# Mutating an antibody Fv against a Deinococcus TUDOR domain protein

The target is the hypervirulence associated protein TUDOR domain-containing protein from Deinococcus.

Target sequence: MALKVGDHVKWKSHGGEARGRVVQVAHTDGEVGGFHYRASRDDPRSIVELQDGKHAAHTGEALTKVE

Starting Fv, numbered sequentially along each chain: VH: EVQLQQSGAELVRPGASVKLSCKASGYTDLLFYFHWVKQTPVHGLEWIGAIFLPSLNPVYNQKFKGKATLTADISSTTAYMELRSLTSEDSAVYFCISVHVTSIPQYWGQGTTLTVSS VL: DIVMTQSPSSLAVSAGEKVTLSCKSSQSLLDEEDGDNQLAWYQQKPGLSPTLLIYWASTRASGVPDRFTGSGSGTDFTLTITSVQAEDLAVYYCKQSIDDITFGGGTKLEIK

Co-folded model of the target and the binder:
């Protein structure tokens, strides 16, 4: 199941389940909120925005689409 | 190429507010942040916060909540930072920085000097 | 809150010498998911804006000379400059970005 911009997702984090919205799928290394993430065409990262405006970068495997 | 142009130096009195601006040019899409950083001799560099242009949902360093307000105008790709209730401790050079979410290079504005003097 | 401590606060060396700058964090900067330390080094020359030198503790940004070497992991990090040149006159800042963003206090490098 491919994730796309606008998808709502959940994942496991330190304090339990987190939720956000996919704002980009990155295929190159980049930076979100100061955090430098690794990405490639074969190993992309989904950039998600949390409710508080912070961003995280996760593999598609770490994310579960929600409806 | 990406360039950031910050507004000019400000000399203001204590108790006033000021609104600093930072215009980005050269991006081909809107998937970038503006960050703001304060620089003083005593504290060096301090991160104030960031705003992601597509969502306009700012994030703040807790120290600057209540002092700084971050906004942006999507159509002009311009970020703003308002500083309220100014004191001499707000005298600093303020930098804006832009970072695209899928790249490593950062672009720094030239800095805006704010002097708060009675 | 993560505290970033740099040392020394300033130093002066002759051109051609090796310098080592220290940056310590109050908490680990290692991101366990990717295995990267969220530690960067910045150089600010007099009158100019800072520029990124190193990210992931040891990866040089594009265009940075190989005399700049970052090392360390977890809470203890080092920037080494081999064969310092006159143009390296600057303040050097470390920055954590594992939880928001915090800079160290900076180290001023002067060249005799």
């Amino acid at each position: 199941m491919a994730l796309k911009v606008g998808d709502h997702v959940k994942w496991k984090s330190h304090g339990g389940e987190a939720r956000g919205r996919v704002v980009q799928v990155a295929h190159t290394d980049g930076e979100v909120g100061g955090f430098h993430y690794r990405a490639s065409r074969d190993d992309p990262r989904s950039i998600v925005e949390l409710q508080d405006g912070k961003h995280a970068a996760h593999t598609g495997e770490a994310l579960t689409k929600v409806e | 190429e990406v360039q950031l142009q910050q507004s000019g130096a400000e000399l203001v009195r204590p108790g006033a507010s000021v609104k600093l601006s930072c215009k980005a040019s050269g991006y081909t899409d809107l998937l970038f942040y503006f960050h703001w950083v304060k620089q003083t001799p005593v504290h060096g560099l301090e991160w104030i916060g960031a705003i992601f242009l597509p969502s306009l949902n700012p994030v703040y360093n807790q120290k600057f909540k209540g002092k700084a307000t971050l906004t942006a105008d999507i159509s002009s790709t311009t970020a703003y930072m308002e500083l309220r209730s100014l004191t001499s401790e707000d005298s600093a050079v303020y930098f804006c920085i832009s970072v695209h979410v899928t790249s490593i290079p950062q672009y720094w504005g030239q800095g805006t000097t704010l002097t708060v003097s009675s | 809150d993560i505290v970033m401590t740099q040392s020394p606060s300033s130093l002066a060396v002759s051109a051609g010498e090796k310098v080592t700058l220290s940056c310590k964090s109050s908490q680990s900067l290692l991101d366990e998911e990717d295995g990267d330390n969220q530690l960067a080094w910045y150089q600010q020359k007099p009158g100019l804006s800072p520029t990124l030198l190193i990210y992931w503790a040891s990866t040089r940004a594009s265009g940075v000379p190989d005399r700049f070497t970052g090392s360390g992991s977890g809470t203890d990090f080092t920037l080494t400059i081999t064969s310092v040149q006159a143009e390296d006159l600057a303040v050097y800042y470390c920055k954590q970005s594992i939880d928001d963003i915090t800079f160290g206090g900076g180290t001023k490098l002067e060249i005799k």

All structures and binding effects here are computed, not measured.

## Heavy-chain Y33W, P58F and V99I

Q: Is this variant predicted to bind more tightly than the starting design, the initial running best?

A: No, far less tightly. In CDR-H1, Y33 packs against target V32, G33 and H55 and hydrogen-bonds to H55. The bulkier tryptophan loses that bond and the G33 contact. Heavy-chain position 58 still grazes target D52, and position 99 still meets E31. Tryptophan may fit poorly, but no mutation is isolated.

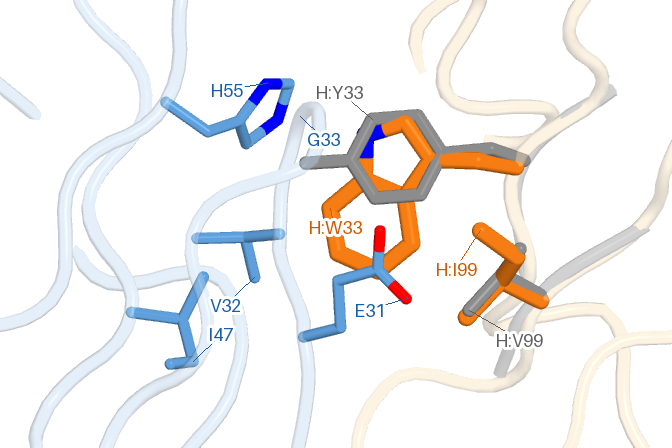
Heavy-chain Y33W and V99I near target E31, V32 and H55, with old side chains gray, new ones orange and target residues blue. Only one of the repeated predictions is pictured each time, with dashes for its possible hydrogen bonds; the text counts only contacts that most of the models share.

## Heavy-chain N57V

Q: Would this variant be expected to outcompete the running best for the target?

A: Plausibly not; they look evenly matched. Valine rests against target G53 as asparagine does, suggesting that this CDR-H2 contact needs no amide. Light-chain K95 loses its salt bridge to target E31 without evident cost. The starting design stays.

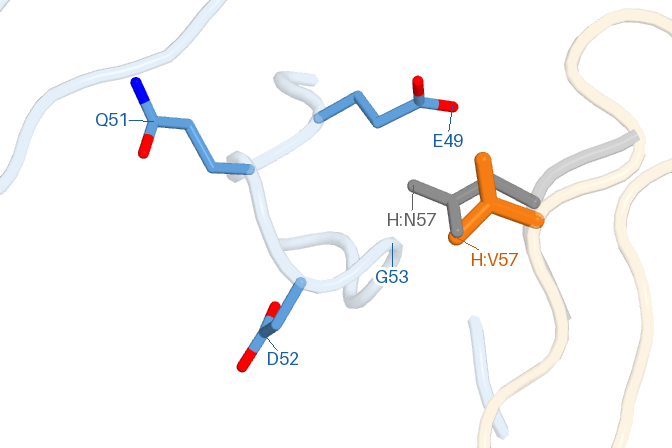
Heavy-chain N57V near target E49, Q51, D52 and G53.

## Heavy-chain F52T with light-chain D36W and D100Q

Q: In which direction do these mutations push predicted binding?

A: Steeply downward. They remove a ring lying against target V23 and H55, along with the aspartates paired with target R38 and K54. The new complex cannot be modelled reliably, so the damage cannot be traced to a particular contact.

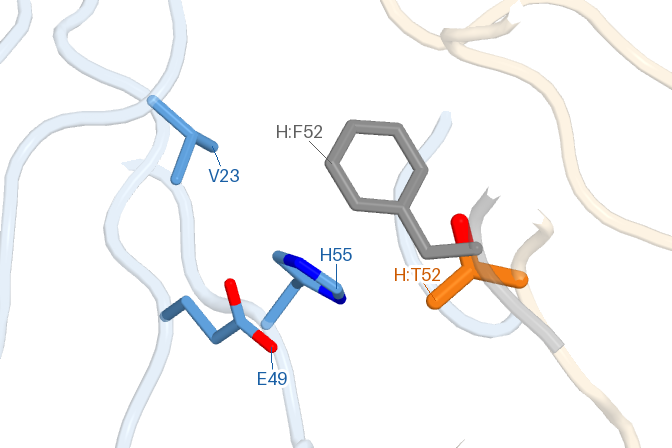
Heavy-chain F52T with target V23, E49 and H55.

## Light-chain D36P

Q: How is modelled binding affected by this mutation?

A: Very negatively. In CDR-L1, D36 packs against target R38 and forms a salt bridge with it, while proline hardly reaches it. The lost charge pair is a likely cause, though proline may also strain the loop.

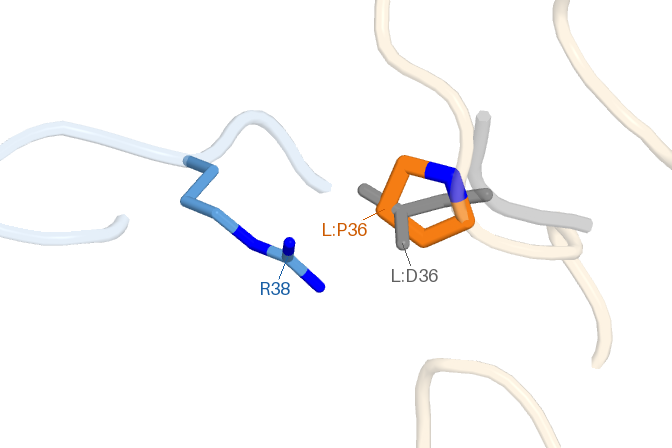
Light-chain D36P beside target R38.

## Light-chain D34F

Q: Is this variant predicted to grip the target more tightly than the running best does?

A: No, less tightly. This CDR-L1 position trades a salt bridge with target R45 for packing against F35, R45 and A57, and heavy-chain L31 loses contact with target Q24. Nonpolar surface seems a poor substitute for a polar partner to the arginine.

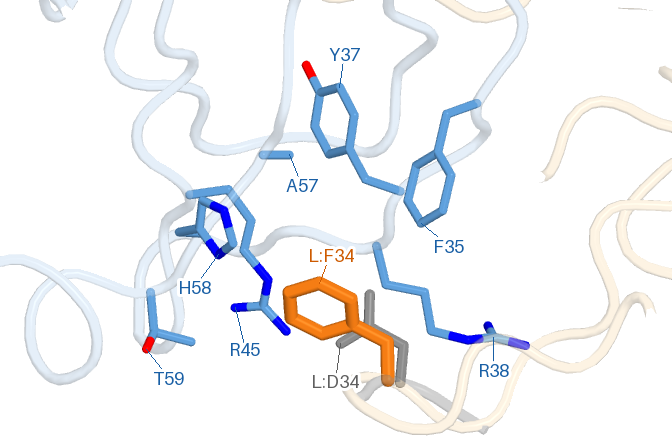
Light-chain D34F near target F35, R45 and A57.

## Heavy-chain F52I and S103T with light-chain S97R

Q: Going by the predictions, would this variant outcompete the running best?

A: No, plausibly it would lose. Heavy-chain I52 keeps target H55 but gives up V23, while T103 gains a backbone hydrogen bond with target E31. In CDR-L3, arginine shifts serine's hydrogen bond from the backbone of target G34 to G33 and spreads across G33 to F35. Light-chain K95 and I101 lose their target contacts. Arginine may crowd this glycine stretch, but its effect is not isolated.

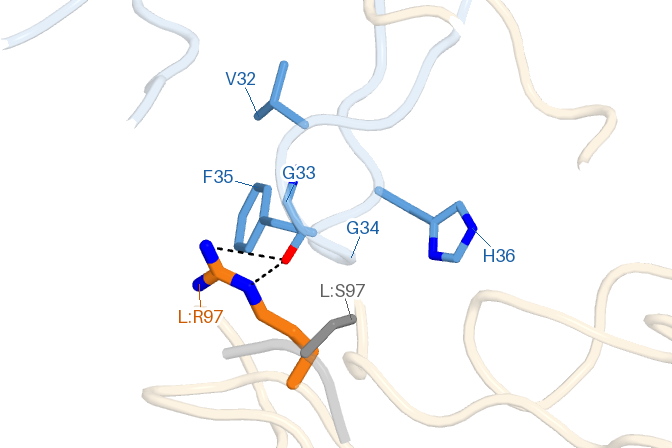
Light-chain S97R near target G33, G34 and F35.

## Heavy-chain N57K and V101I with light-chain I101V

Q: Which way do these mutations move computed binding?

A: Upward, and all three carry forward in a new running best. Heavy-chain K57 stays against target G53 and adds a hydrogen bond to the backbone of Q51. In CDR-H3, I101 keeps valine's packing with target Q24, V32 and I47 and its backbone bond to Y37. Light-chain V101 draws back from target G34, and some heavy-chain packing is lost elsewhere. Lysine's reach or isoleucine's fuller fit could explain the gain, but neither is tested alone.

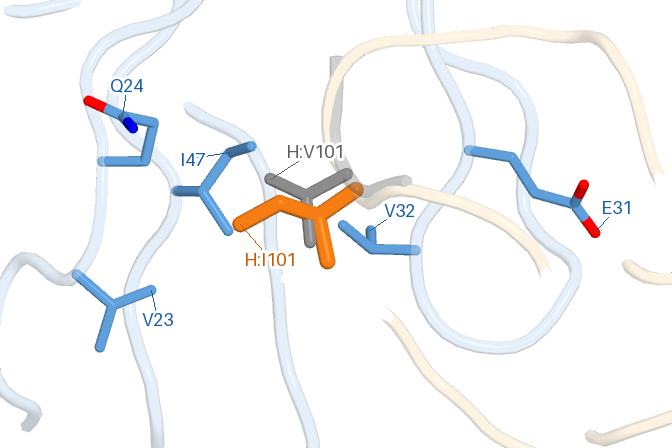
Heavy-chain V101I near target Q24, V32 and I47.

## Heavy-chain L30P and I104T with light-chain E33K

Q: How is predicted binding affected by these mutations?

A: It isn't, really, and none is kept. Heavy-chain position 30 has no lasting target contact either way. In CDR-H3, T104 keeps target D29 but loses G30 and H36. Light-chain position 33, only loosely engaged in the running best, gains a hydrogen bond to the backbone of target A57. These effects may be small or may cancel.

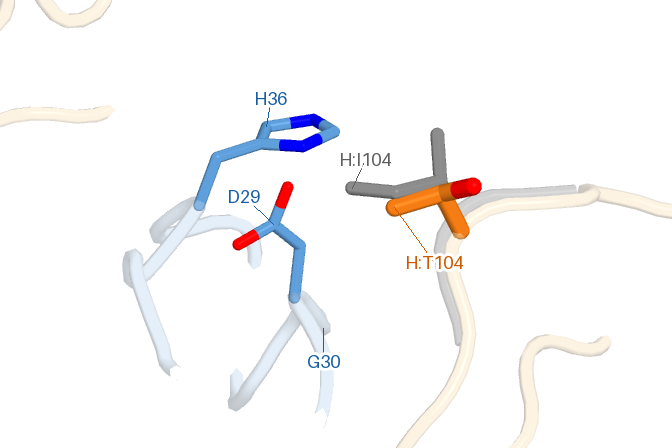
Heavy-chain I104T near target D29, G30 and H36.

## Heavy-chain I104T alone

Q: Does this variant bind more tightly than the running best in the computation?

A: No, about as tightly, so it is not kept. Threonine again retains only target D29. Elsewhere, light-chain E33 gains a hydrogen bond to target T59 as heavy-chain K57 loses its bond to target Q51. Isoleucine's broader packing appears dispensable.

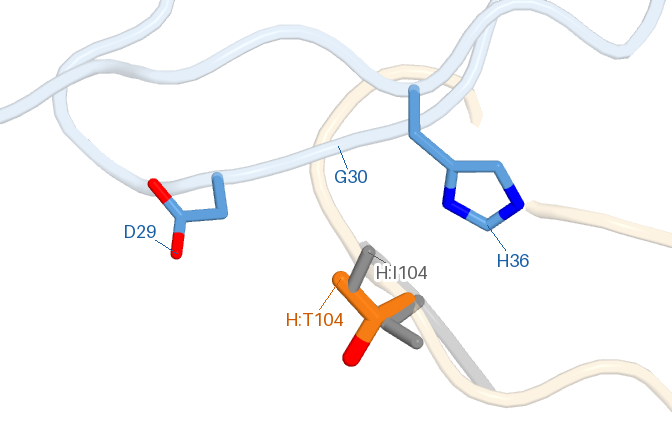
Heavy-chain I104T alone, with target D29, G30 and H36.

## Light-chain S97W

Q: Would this variant be expected to beat the running best to the target?

A: No, plausibly it would lose badly. Serine sits against target G34 and hydrogen-bonds to its backbone. Tryptophan yields no trustworthy structure, but a reasonable inference, consistent with the S97R design, is that so close an approach leaves little room for bulk.

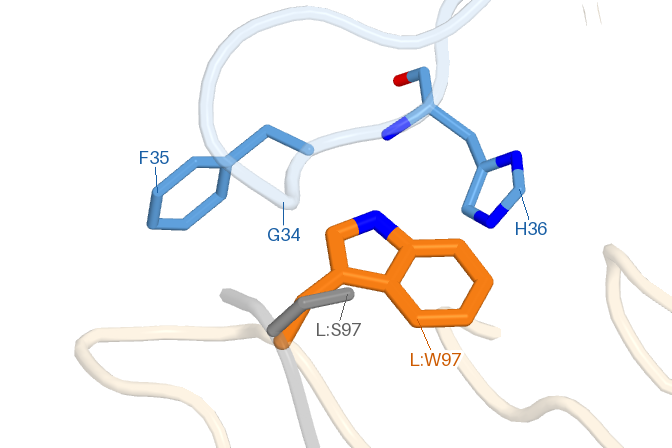
Light-chain S97W with target G34, F35 and H36.

## Heavy-chain F52L and P58A with light-chain Y55L

Q: In which direction do these mutations push modelled binding?

A: Downward. Heavy-chain L52 still meets target H55, light-chain L55 still meets target H36, and heavy-chain A58 loses only a glancing contact with target D52. The contacts do not explain the drop. Aromatic rings may suit these histidines better than leucine does.

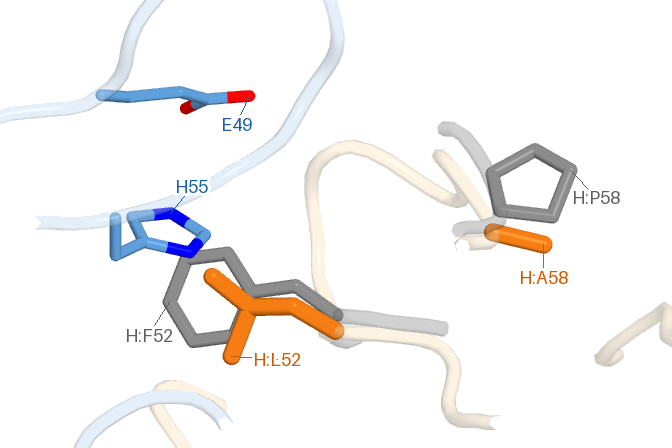
Heavy-chain F52L and P58A with target E49 and H55.

## Light-chain D34N

Q: How does this mutation affect computed binding?

A: Hardly at all, and the running best stands. The salt bridge to target R45 becomes a hydrogen bond, and heavy-chain I101 loses contact with target I47. Taken with D34F, this suggests that R45 needs a polar partner, though not necessarily a charged one.

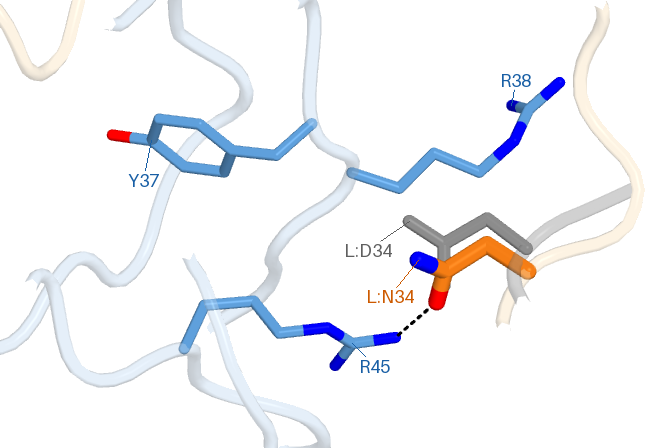
Light-chain D34N near target Y37, R38 and R45.

## Heavy-chain T102W

Q: Is this variant predicted to bind more tightly than the running best?

A: No, less tightly. In CDR-H3, tryptophan keeps threonine's contact with target A26 and its backbone bond to T28, and adds packing against Q24. Heavy-chain K57 switches from target Q51 to a salt bridge with E49, and more packing appears elsewhere. These contacts leave the decline unexplained; accommodating the large ring may carry a cost.

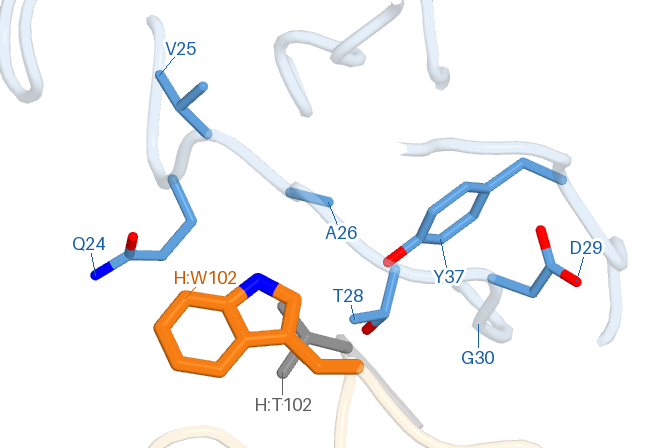
Heavy-chain T102W near target Q24, A26 and T28.

## Light-chain Y55D

Q: As modelled, would this variant outcompete the running best?

A: No, plausibly it would lose by a wide margin. This framework position still packs against target H36 and now hydrogen-bonds to it, with further bonds appearing elsewhere, so the contacts offer no clear cause. As with Y55L, the missing ring may matter, and partly burying a charge could add a penalty.

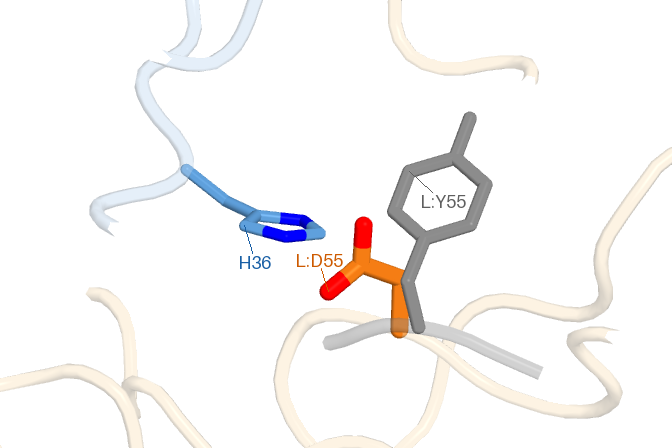
Light-chain Y55D beside target H36.

## Heavy-chain S55E and I101H with light-chain E33Q

Q: Which way do these mutations send predicted binding?

A: Sharply downward. Heavy-chain S55 hydrogen-bonds to target E49, whereas glutamate puts a like charge beside it, despite pairing with target R21. Heavy-chain H101 loses target V32 but gains a backbone bond with E31. Light-chain Q33 engages target A57 and T59. Charge repulsion and a polar ring in a largely nonpolar spot are both plausible causes, which this design cannot separate.

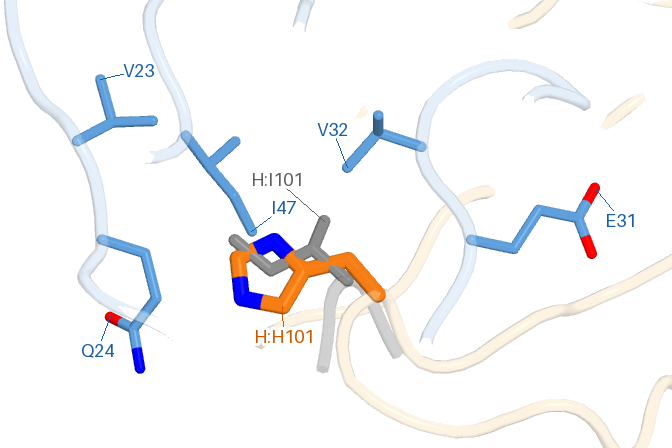
Heavy-chain I101H near target Q24, E31, V32 and I47.

## Heavy-chain Y33H and S103R with light-chain Q38K

Q: How is expected binding affected by these mutations?

A: Very negatively. In the running best, heavy-chain Y33 hydrogen-bonds to target G33 and H55, and heavy-chain S103 skims target D29 to E31. Light-chain Q38 lies against target F35 and H36, bonding to the latter's backbone. The new positive charges may be hard to accommodate, but without a dependable structure the cause stays open.

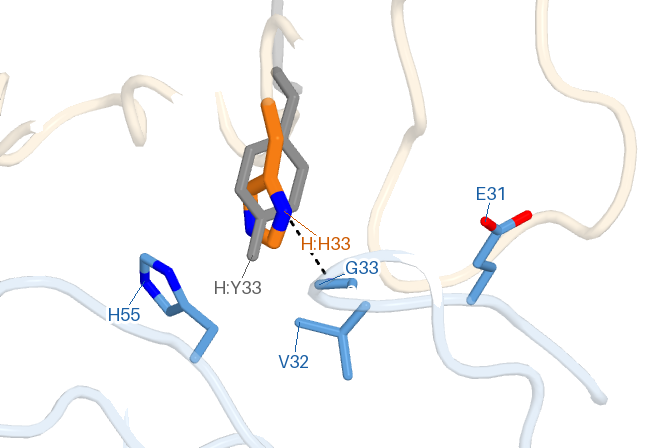
Heavy-chain Y33H with target V32, G33 and H55.

## Heavy-chain Y33L

Q: Is this variant computed to bind more tightly than the running best?

A: Yes, more tightly, and it becomes the running best. Leucine gives up tyrosine's hydrogen bonds and only brushes target V32, G33 and H55. Heavy-chain F52 and V59 regain target V23 and G53, respectively. Heavy-chain S103 gains a backbone bond with target E31 as T102 loses its bond to target T28. A smaller, nonpolar residue may let neighbouring loops settle, which would also fit the poor designs containing tryptophan or histidine here.

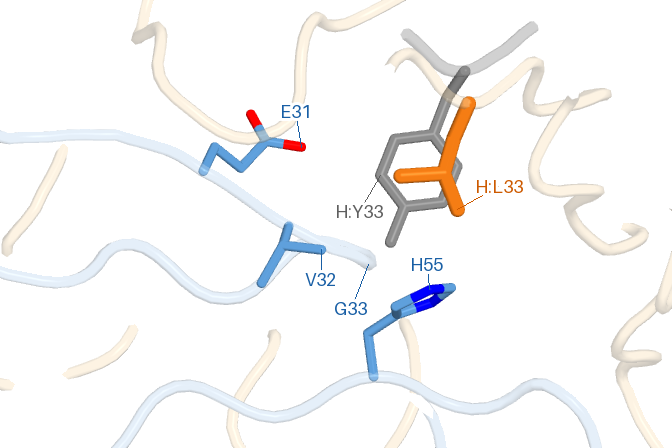
Heavy-chain Y33L near target E31, V32, G33 and H55.

## Heavy-chain Y33L, N57K and V101I with light-chain I101V

These mutations make up the overall best design, which is predicted to bind far better than the start.

Final Fv: VH: EVQLQQSGAELVRPGASVKLSCKASGYTDLLFLFHWVKQTPVHGLEWIGAIFLPSLKPVYNQKFKGKATLTADISSTTAYMELRSLTSEDSAVYFCISVHITSIPQYWGQGTTLTVSS VL: DIVMTQSPSSLAVSAGEKVTLSCKSSQSLLDEEDGDNQLAWYQQKPGLSPTLLIYWASTRASGVPDRFTGSGSGTDFTLTITSVQAEDLAVYYCKQSIDDVTFGGGTKLEIK

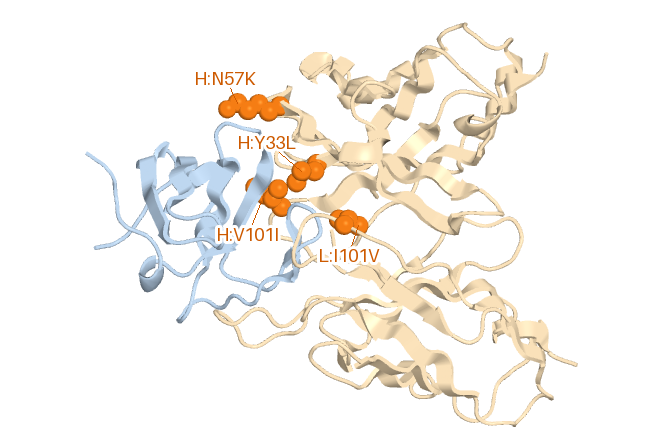
The final complex, with the target pale blue, the binder pale orange and side chains that differ from the start as orange spheres.

In the light chain, the predictions favor an aspartate at 36 for target R38, a polar residue at 34 for target R45, tyrosine at 55 against target H36, and a small residue such as serine at 97 beside target G34. Light-chain Q38 and W56 also hold the backbone of target H36, and light-chain D100 pairs with target K54, though none of these is tested alone.

In the heavy chain, they favor leucine over tyrosine at 33 and threonine over tryptophan at 102, while 104 accepts isoleucine or threonine. Less certainly, since the evidence comes from combined mutations, they favor phenylalanine at 52 against target H55, serine at 55 beside target E49, lysine at 57 reaching target Q51, and an aliphatic residue at 101 against target V32 and I47.

The predictions argue against bulk beside the target's G33 and G34, against stripping polar partners from R38 and R45, and probably against an acid next to E49. Added contacts alone are a poor guide to modelled binding on this surface.